Tuning a minibinder against a death-on-curing toxin

The target is a death-on-curing family toxin of a type II toxin-antitoxin system, from the Terrabacteria group.

Target sequence: MIYLSKDQILLLHDKLIERYGGSYGVRDDGLLDSAVNAPFQSFDGNDFFPTVTDKAVRLCIGLVRNHPFIDGNKRIGALALLTTLDLNKYHFRISNAELSSVILDLAAGKINDEYLLQWVMDRID

Starting binder: MDNEFPKFLIKIAVISSPKARKEFEKYKKEYPGLSDDEIVLIILEKNADKYKKIDEYLESLGN

Folding the sequences together gives this model.
């Protein structure tokens, strides 16, 4: 099981801003910590997000919705999802329009957490 | 487009994934005269469609 660290997310975000534009920087470090740590939360010995897919989706949701960076929160959320799945040998079958649409809907509050999880699970080989 | 972003993604994978590291080491043995950066470019070219799709996804999202 391979997961992105906070430092790797920061490096990836810097590269996203360099490539696609926007302002560098963390807007709220506490919200970034919350997004990065949320996938690993447990209670009474039970993980809230037990599988790689559960964790990758939770990380994406946290980065998009907590808005921890000044810019590029949708991009880093999408990249974190894609990279986590790829590092763990999942093949994700999607079109460009599909991914952009679902991430924009997440950011707009049009879909909930369970919808995104099922959407991702339906598209993994 | 320049190759720096997808090369960076590949470098993250090589550091983080035993499978990606084994593939990288396989190419190093096959092409002992090539630099690490040149090996990463080979991996990028063999996976060009994947990395092109990632770039298109990210471009379309905005800030």
């Amino acid at each position: 099981m391979i997961y992105l660290s906070k430092d790797q997310i920061l490096l990836l975000h810097d590269k996203l801003i360099e490539r696609y534009g926007g302002s560098y920087g963390v807007r709220d470090d506490g919200l970034l910590d919350s997004a990065v740590n949320a996938p690993f939360q447990s209670f009474d010995g039970n993980d809230f997000f037990p599988t790689v897919t559960d964790k990758a989706v939770r990380l994406c949701i946290g980065l998009v919705r907590n808005h921890p960076f000044i810019d590029g929160n949708k991009r880093i959320g999408a990249l974190a999802l894609l990279t986590t799945l790829d590092l763990n040998k999942y093949h994700f079958r999607i079109s460009n329009a599909e991914l952009s649409s679902v991430i924009l809907d997440l950011a707009a509050g049009k879909i909930n957490d369970e919808y995104l999880l099922q959407w991702v699970m339906d598209r993994i080989d | 487009m320049d190759n720096e972003f997808p090369k960076f993604l590949i470098k993250i994978a090589v550091i983080s994934s035993p499978k990606a590291r084994k593939e990288f080491e396989k190419y190093k043995k096959e092409y002992p005269g090539l630099s690490d950066d040149e090996i990463v470019l080979i991996i990028l070219e063999k996976n060009a469609d994947k990395y092109k799709k990632i770039d298109e996804y990210l471009e379309s999202l905005g800030n």

Every structure and effect on binding described here comes from a computational prediction, not a laboratory measurement.

True or false: phenylalanine in place of the binder's Leu9, with valine in place of Ile54, weakens binding? Leu9 rests against the target's Leu79, while Ile54 only grazes Leu79 and Leu82.

Prediction: True, the mutant binds far less tightly than the starting design. Phe9 reaches the target's Thr83 as well as Leu79, and Val54 stays marginal, but packing against the target's Lys89 and Tyr20 is lost elsewhere. Neither swap can be blamed individually.

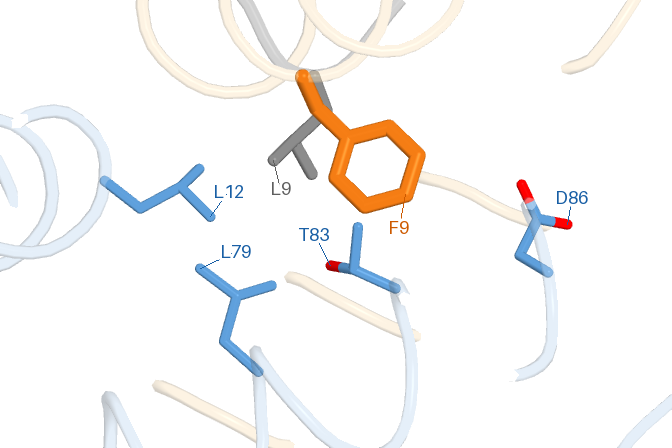
Phenylalanine (new, orange) in place of Leu9 (old, gray), with target residues Leu79 and Thr83 in blue. Only one of the repeated predictions is pictured each time, with dashes for its possible hydrogen bonds; the description keeps to bonds found in a majority of the models.

Does tryptophan in place of Leu58, with aspartate in place of Gly62, reduce affinity? Leu58, in the binder's third helix, sits against the target's Tyr20, Arg75 and Leu79. Both old residues hydrogen-bond to Arg75 through their backbones.

Prediction: Yes, affinity seems to fall sharply. No reliable bound structure emerges, so new contacts are unknown. Tryptophan may be too bulky, or the tail may need glycine's flexibility.

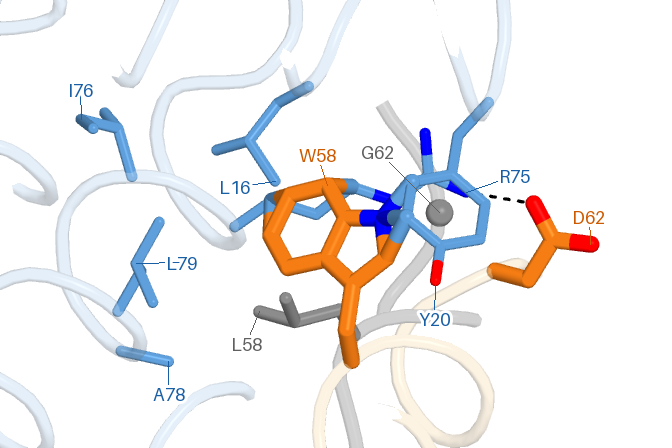
Tryptophan and aspartate in place of Leu58 and Gly62, near target Tyr20, Arg75 and Leu79.

With lysine in place of Tyr57, does binding go down? This third-helix tyrosine lies across the target's Leu82, Ile94, Ser95, Asn96 and Leu99, and hydrogen-bonds to the Ile94 backbone.

Prediction: Yes, it goes down. Lysine keeps the hydrogen bond but loses Leu82 and Ser95, suggesting that a slim, charged chain covers this patch less well than a ring.

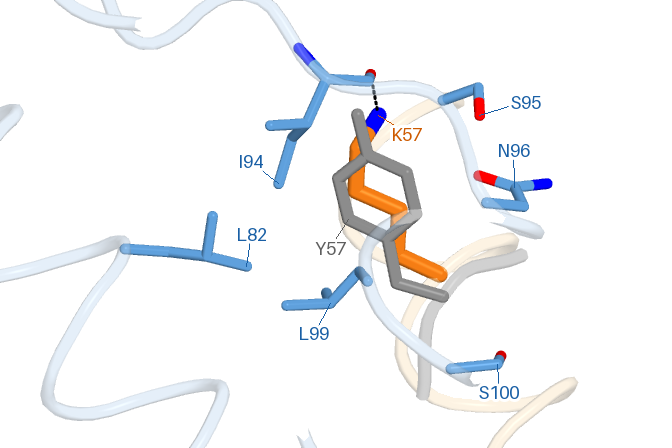
Lysine in place of Tyr57, near target Leu82, Ile94 and Leu99.

Would the binder hold on more firmly with aspartate in place of Phe5 and serine in place of Glu56? Phe5, in the first helix, touches the target's Lys15, Leu16 and Leu79, and Glu56 hydrogen-bonds to its Asn96.

Prediction: No, far less firmly. The mutant cannot be placed on the target with confidence. Burying a charge beside leucines is probably costly, though the serine may contribute too.

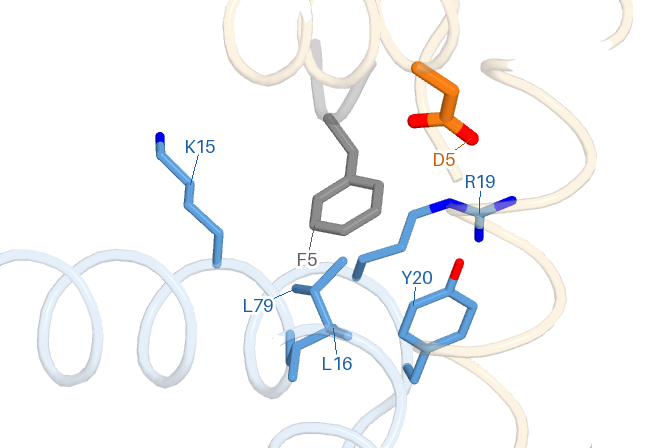
Aspartate in place of Phe5, overlaid on the earlier pose near target Lys15, Leu16 and Leu79.

Could serine in place of Lys53 and glutamate in place of Asn63 cost the binder some grip? Lys53 just brushes the target's Asn96, and the terminal Asn63 skims its Gly72, Lys74 and Arg75.

Prediction: Yes, the grip loosens. Both new residues remain peripheral. The binder's Ile54 gains packing on target Leu82 while its Asp55 loses packing on target Tyr20, a trade that offers no clear explanation.

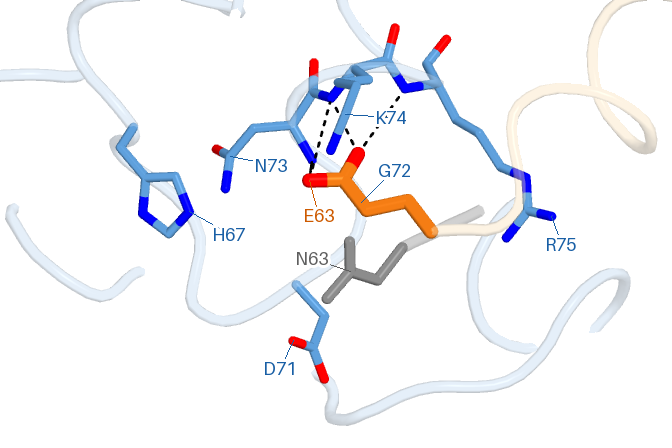
Glutamate in place of Asn63, near target Gly72, Lys74 and Arg75.

True or false: methionine in place of Leu58 weakens binding? The leucine nestles among the target's Tyr20, Arg75 and Leu79.

Prediction: False, this mutant binds more tightly and becomes the running best. Met58 keeps those partners and adds the target's Leu16, probably because its long, flexible chain reaches further. The binder's Phe5 and Ile12 also gain packing, although its Glu59 and Ser60 lose hydrogen bonds.

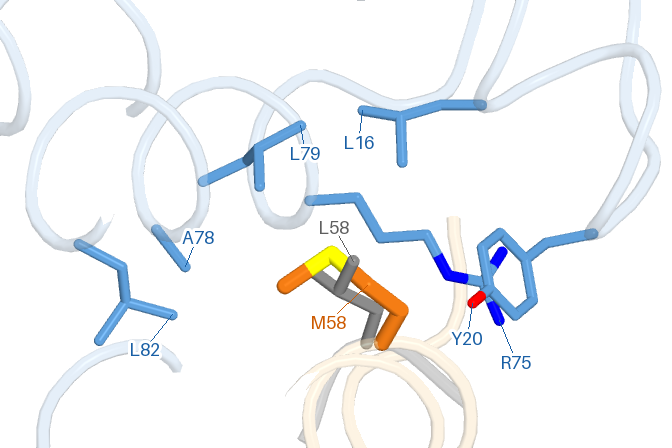
Methionine in place of Leu58, near target Leu16, Tyr20, Arg75 and Leu79.

Does tyrosine in place of Asp55, with glutamine in place of Tyr57, reduce affinity? Asp55 forms a salt bridge with the target's Arg19 and a hydrogen bond with its Tyr20. Tyr57 covers the patch around target Ile94.

Prediction: Yes, affinity seems to drop steeply. Tyr55 still touches Arg19 and Tyr20 but cannot form a salt bridge, and Gln57 lets go of the target's Leu82 and Ile94. Either loss could matter.

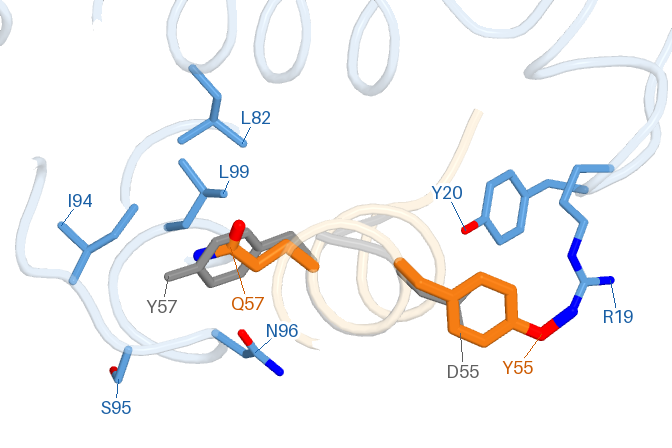
Tyrosine and glutamine in place of Asp55 and Tyr57, near target Arg19, Tyr20 and Ile94.

With tyrosines in place of Phe5 and Phe8, does binding go down? Phe5 now touches the target's Lys15, Leu16, Arg19, Tyr20 and Leu79, while Phe8 meets its Leu11, Leu12 and Lys15.

Prediction: Yes, it goes down. Tyr5 gains a hydrogen bond to Tyr20 but loses Leu79, and Tyr8 loses Leu12. Polar hydroxyls may sit poorly on this leucine-rich surface.

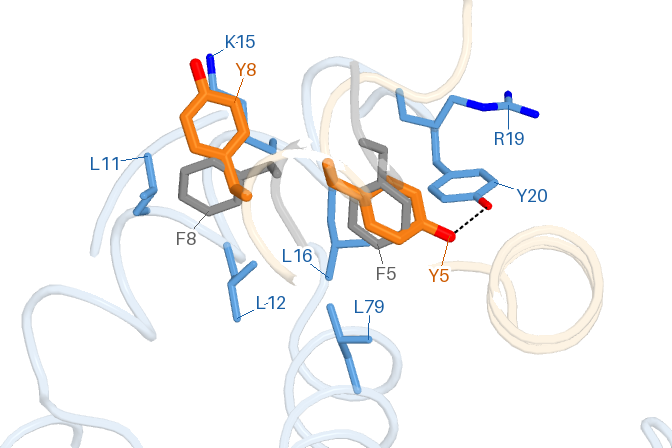
Tyrosines in place of Phe5 and Phe8, near target Leu12, Tyr20 and Leu79.

Would histidine in place of Lys19 and asparagine in place of Ser60 give a firmer hold? In the running best, Lys19 in the second helix hardly reaches the target's Lys89, and Ser60 only grazes its Asn96 and Ser100.

Prediction: Yes, a firmer one, and both swaps carry forward. His19 settles against Lys89, Asn60 stays marginal, and the binder's Lys50 gains packing on target Asp86. Removing a positive charge beside a lysine may help, but neither swap is tested alone.

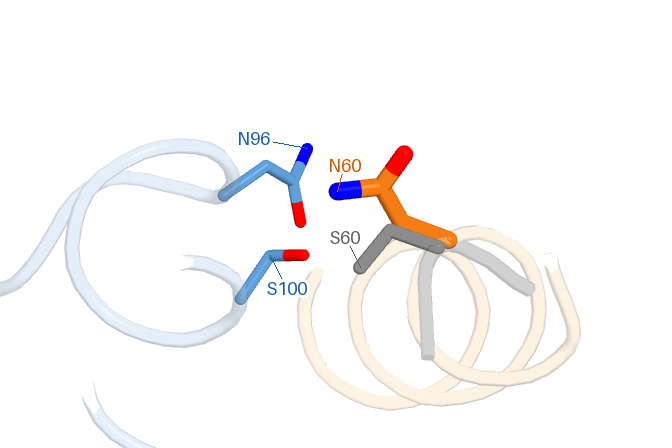
Asparagine in place of Ser60, near target Asn96 and Ser100.

Could isoleucine in place of Leu61 cost some grip? This leucine, in the binder's tail, leans on the target's Arg75 and Ile103.

Prediction: No, the grip stays about the same, and the swap is not kept. Ile61 retains Arg75 and exchanges Ile103 for the target's Lys74 and Leu99, apparently an even trade.

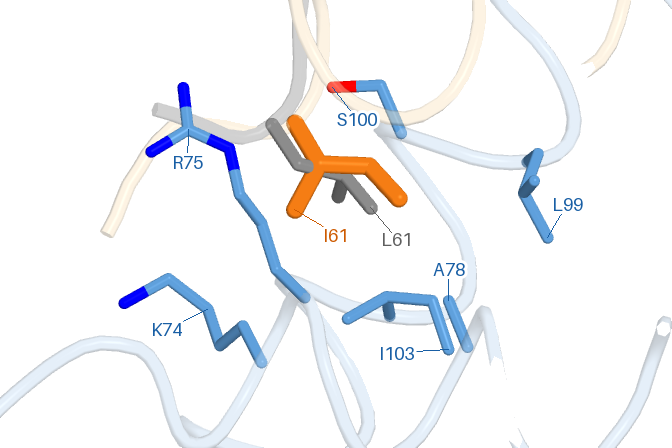
Isoleucine in place of Leu61, near target Lys74, Arg75, Leu99 and Ile103.

True or false: with isoleucine in place of Met58, the mutant binds less tightly than the running best? Met58 touches the target's Leu16, Tyr20, Arg75 and Leu79.

Prediction: True, it binds less tightly. Ile58 picks up the target's Ala78 but, like the original leucine, misses Leu16. Reach seems to matter here as well as hydrophobicity.

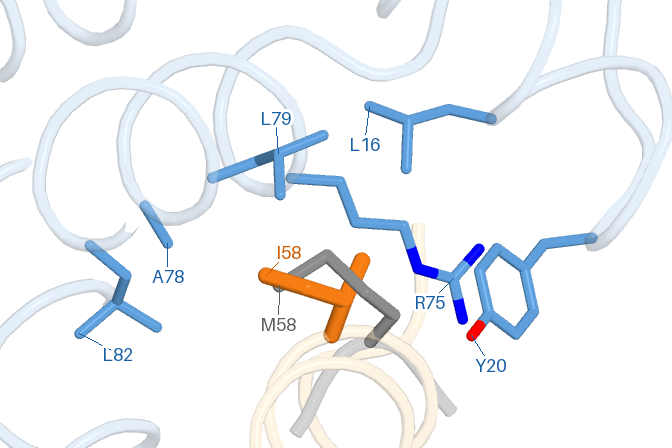
Isoleucine in place of Met58, near target Leu16, Tyr20 and Ala78.

Does valine in place of Met58 reduce affinity? The methionine spans the pocket between the target's Leu16 and Arg75.

Prediction: Yes, affinity seems to decrease greatly. Val58 keeps the target's Tyr20, Arg75 and Leu79 but reaches neither Leu16 nor Ala78. One carbon smaller than isoleucine, it probably leaves more of the pocket empty.

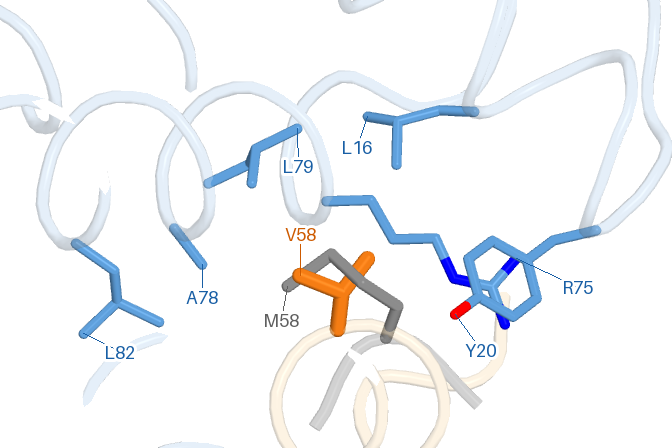
Valine in place of Met58, near target Leu16, Ala78 and Leu79.

With methionine in place of Phe8 and alanine in place of Asp55, does binding go down? Phe8 lies on the target's Leu11, Leu12 and Lys15, and Asp55 makes polar bonds to its Arg19 and Tyr20.

Prediction: No, it stays roughly level, and the running best stands. Met8 keeps the same partners. Ala55 loses the salt bridge and bonds to Tyr20 only through its backbone. That bridge may be dispensable, or new packing by the binder's Leu9 and Ile12 may compensate.

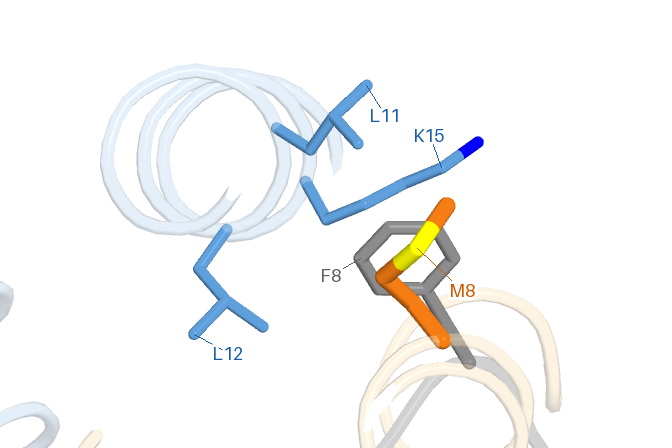
Methionine in place of Phe8, near target Leu11, Leu12 and Lys15.

Would tyrosine in place of Phe5, on its own, give a firmer hold? Phe5 links the target's Leu79 with its Lys15, Leu16, Arg19 and Tyr20.

Prediction: No, a weaker one. Tyr5 again gains a hydrogen bond to Tyr20 and loses Leu79, while the binder's Asp2 and Ser16 lose polar bonds. The added hydroxyl alone is enough to hurt, perhaps by nudging the first helix.

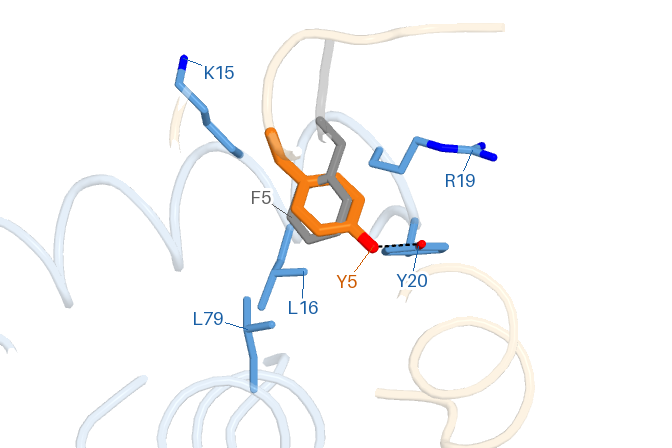
Tyrosine in place of Phe5, near target Leu16, Tyr20 and Leu79.

Could phenylalanine in place of Ile12, with isoleucine in place of Leu61, cost some grip? Ile12, in the first helix, only skims the target's Leu4 and Gln8. Leu61 rests on target Arg75 and Ile103.

Prediction: No, the grip tightens, and both swaps join the running best. Phe12 spreads over the target's Leu4, Gln8, Leu11, Leu12 and Thr83, while Ile61 meets its Lys74, Arg75, Leu99 and Ile103. Since Ile61 alone changes little, the gain probably comes from the ring filling spare room, though the swaps may cooperate.

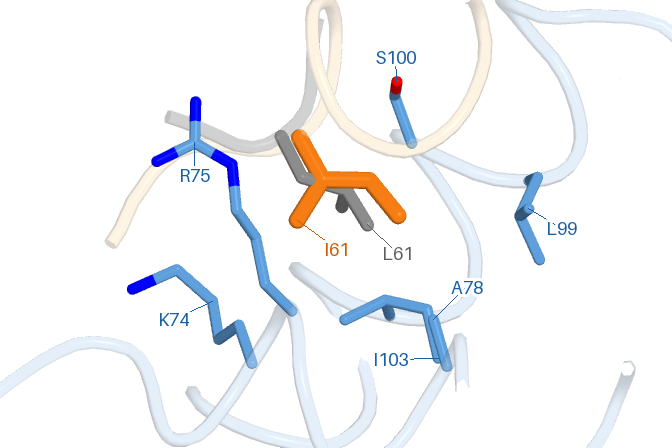
Isoleucine in place of Leu61, with target Lys74, Arg75, Leu99 and Ile103.

True or false: aspartate in place of Phe5, with threonine in place of Ile61, weakens binding? Phe5's target partners include Leu16 and Leu79, and Ile61's include Leu99 and Ile103.

Prediction: True, the mutant binds far less tightly. As with the earlier Asp5 mutant, no trustworthy bound arrangement appears. Both swaps put polar groups at hydrophobic contacts, so either could be responsible.

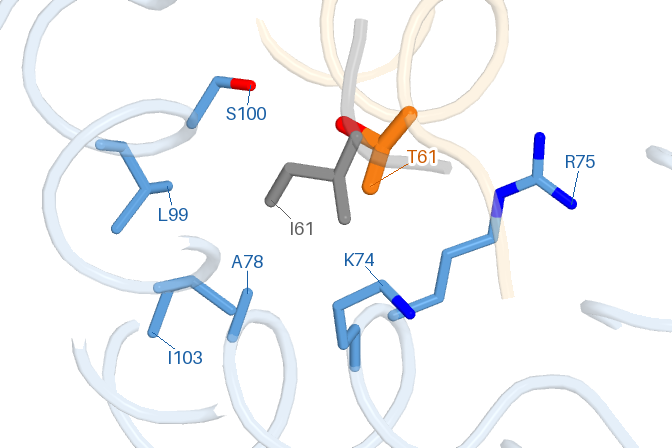
Threonine in place of Ile61, near target Arg75, Leu99 and Ile103.

Does leucine in place of Ser16, with glutamate in place of Met58, reduce affinity? Ser16 hydrogen-bonds to the target's Gln8 and touches its Leu87. Met58 fills the pocket lined by target Leu16, Ala78 and Leu79.

Prediction: Yes, affinity seems to plunge. The binder's position is too uncertain to read contacts. A charge in that oily pocket is a plausible cause, as is losing the serine's hydrogen bond.

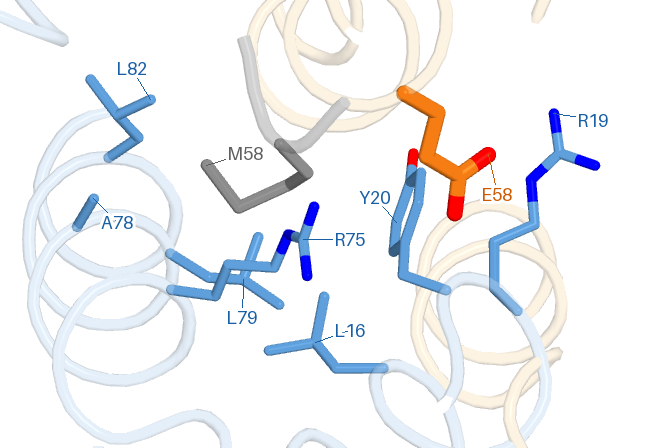
Glutamate in place of Met58, overlaid on the earlier pose near target Leu16, Arg75 and Leu79.

With tryptophan in place of Asp2 and phenylalanine in place of Met58, does binding go down? Asp2, near the binder's amino terminus, forms a salt bridge with target Arg19. Met58 contacts target Leu16, Tyr20, Arg75, Ala78 and Leu79.

Prediction: Yes, it goes down a long way. Trp2 finds no lasting partner. Phe58 keeps methionine's contacts and adds the target's Leu82, but the binder's Lys50, Ile54 and Tyr57 all lose some packing. The rigid ring may crowd the third helix, although the missing salt bridge could also matter.

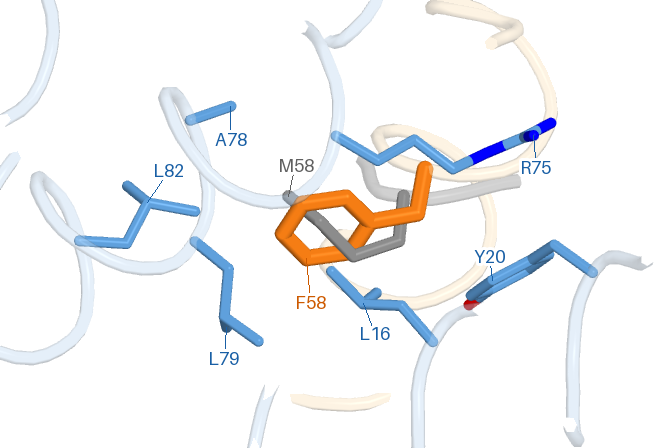
Phenylalanine in place of Met58, near target Leu16, Leu79 and Leu82.

The best design overall carries Phe12, His19, Met58, Asn60 and Ile61. It is predicted to bind far better than the start, with a confidently modelled interface.

Final binder: MDNEFPKFLIKFAVISSPHARKEFEKYKKEYPGLSDDEIVLIILEKNADKYKKIDEYMENIGN

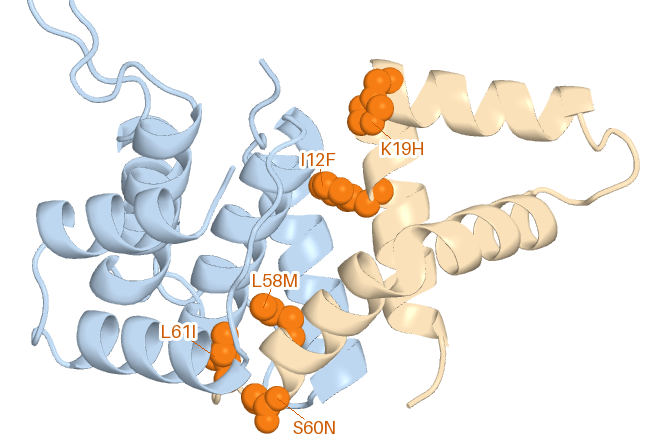
The final complex, with the target pale blue, the binder pale orange and side chains that differ from the start as orange spheres.

What does this target want? The predictions favor hydrophobic anchors on the binder's first and third helices. On the first, phenylalanine suits position 5, against target Leu16 and Leu79, and apparently position 12, against target Leu4, Leu11 and Leu12. Position 8 seems to accept phenylalanine or methionine. On the third, they favor tyrosine at 57, covering target Leu82 and Ile94, and flexible methionine at 58, reaching target Leu16. In the tail, leucine or isoleucine serves at 61.

Around that core, the favored design keeps backbone hydrogen bonds to target Arg75, a hydrogen bond from Ser16 to target Gln8, and salt bridges to target Arg19 and Asp86, though the one from Asp55 looks negotiable. His19 and Asn60 are favored as a pair.

The predictions argue against tyrosine at binder position 5, lysine at 57 and short, branched side chains at 58. Acidic residues at 5 or 58 and large rings at 58 also look best avoided, although that evidence comes only from paired swaps.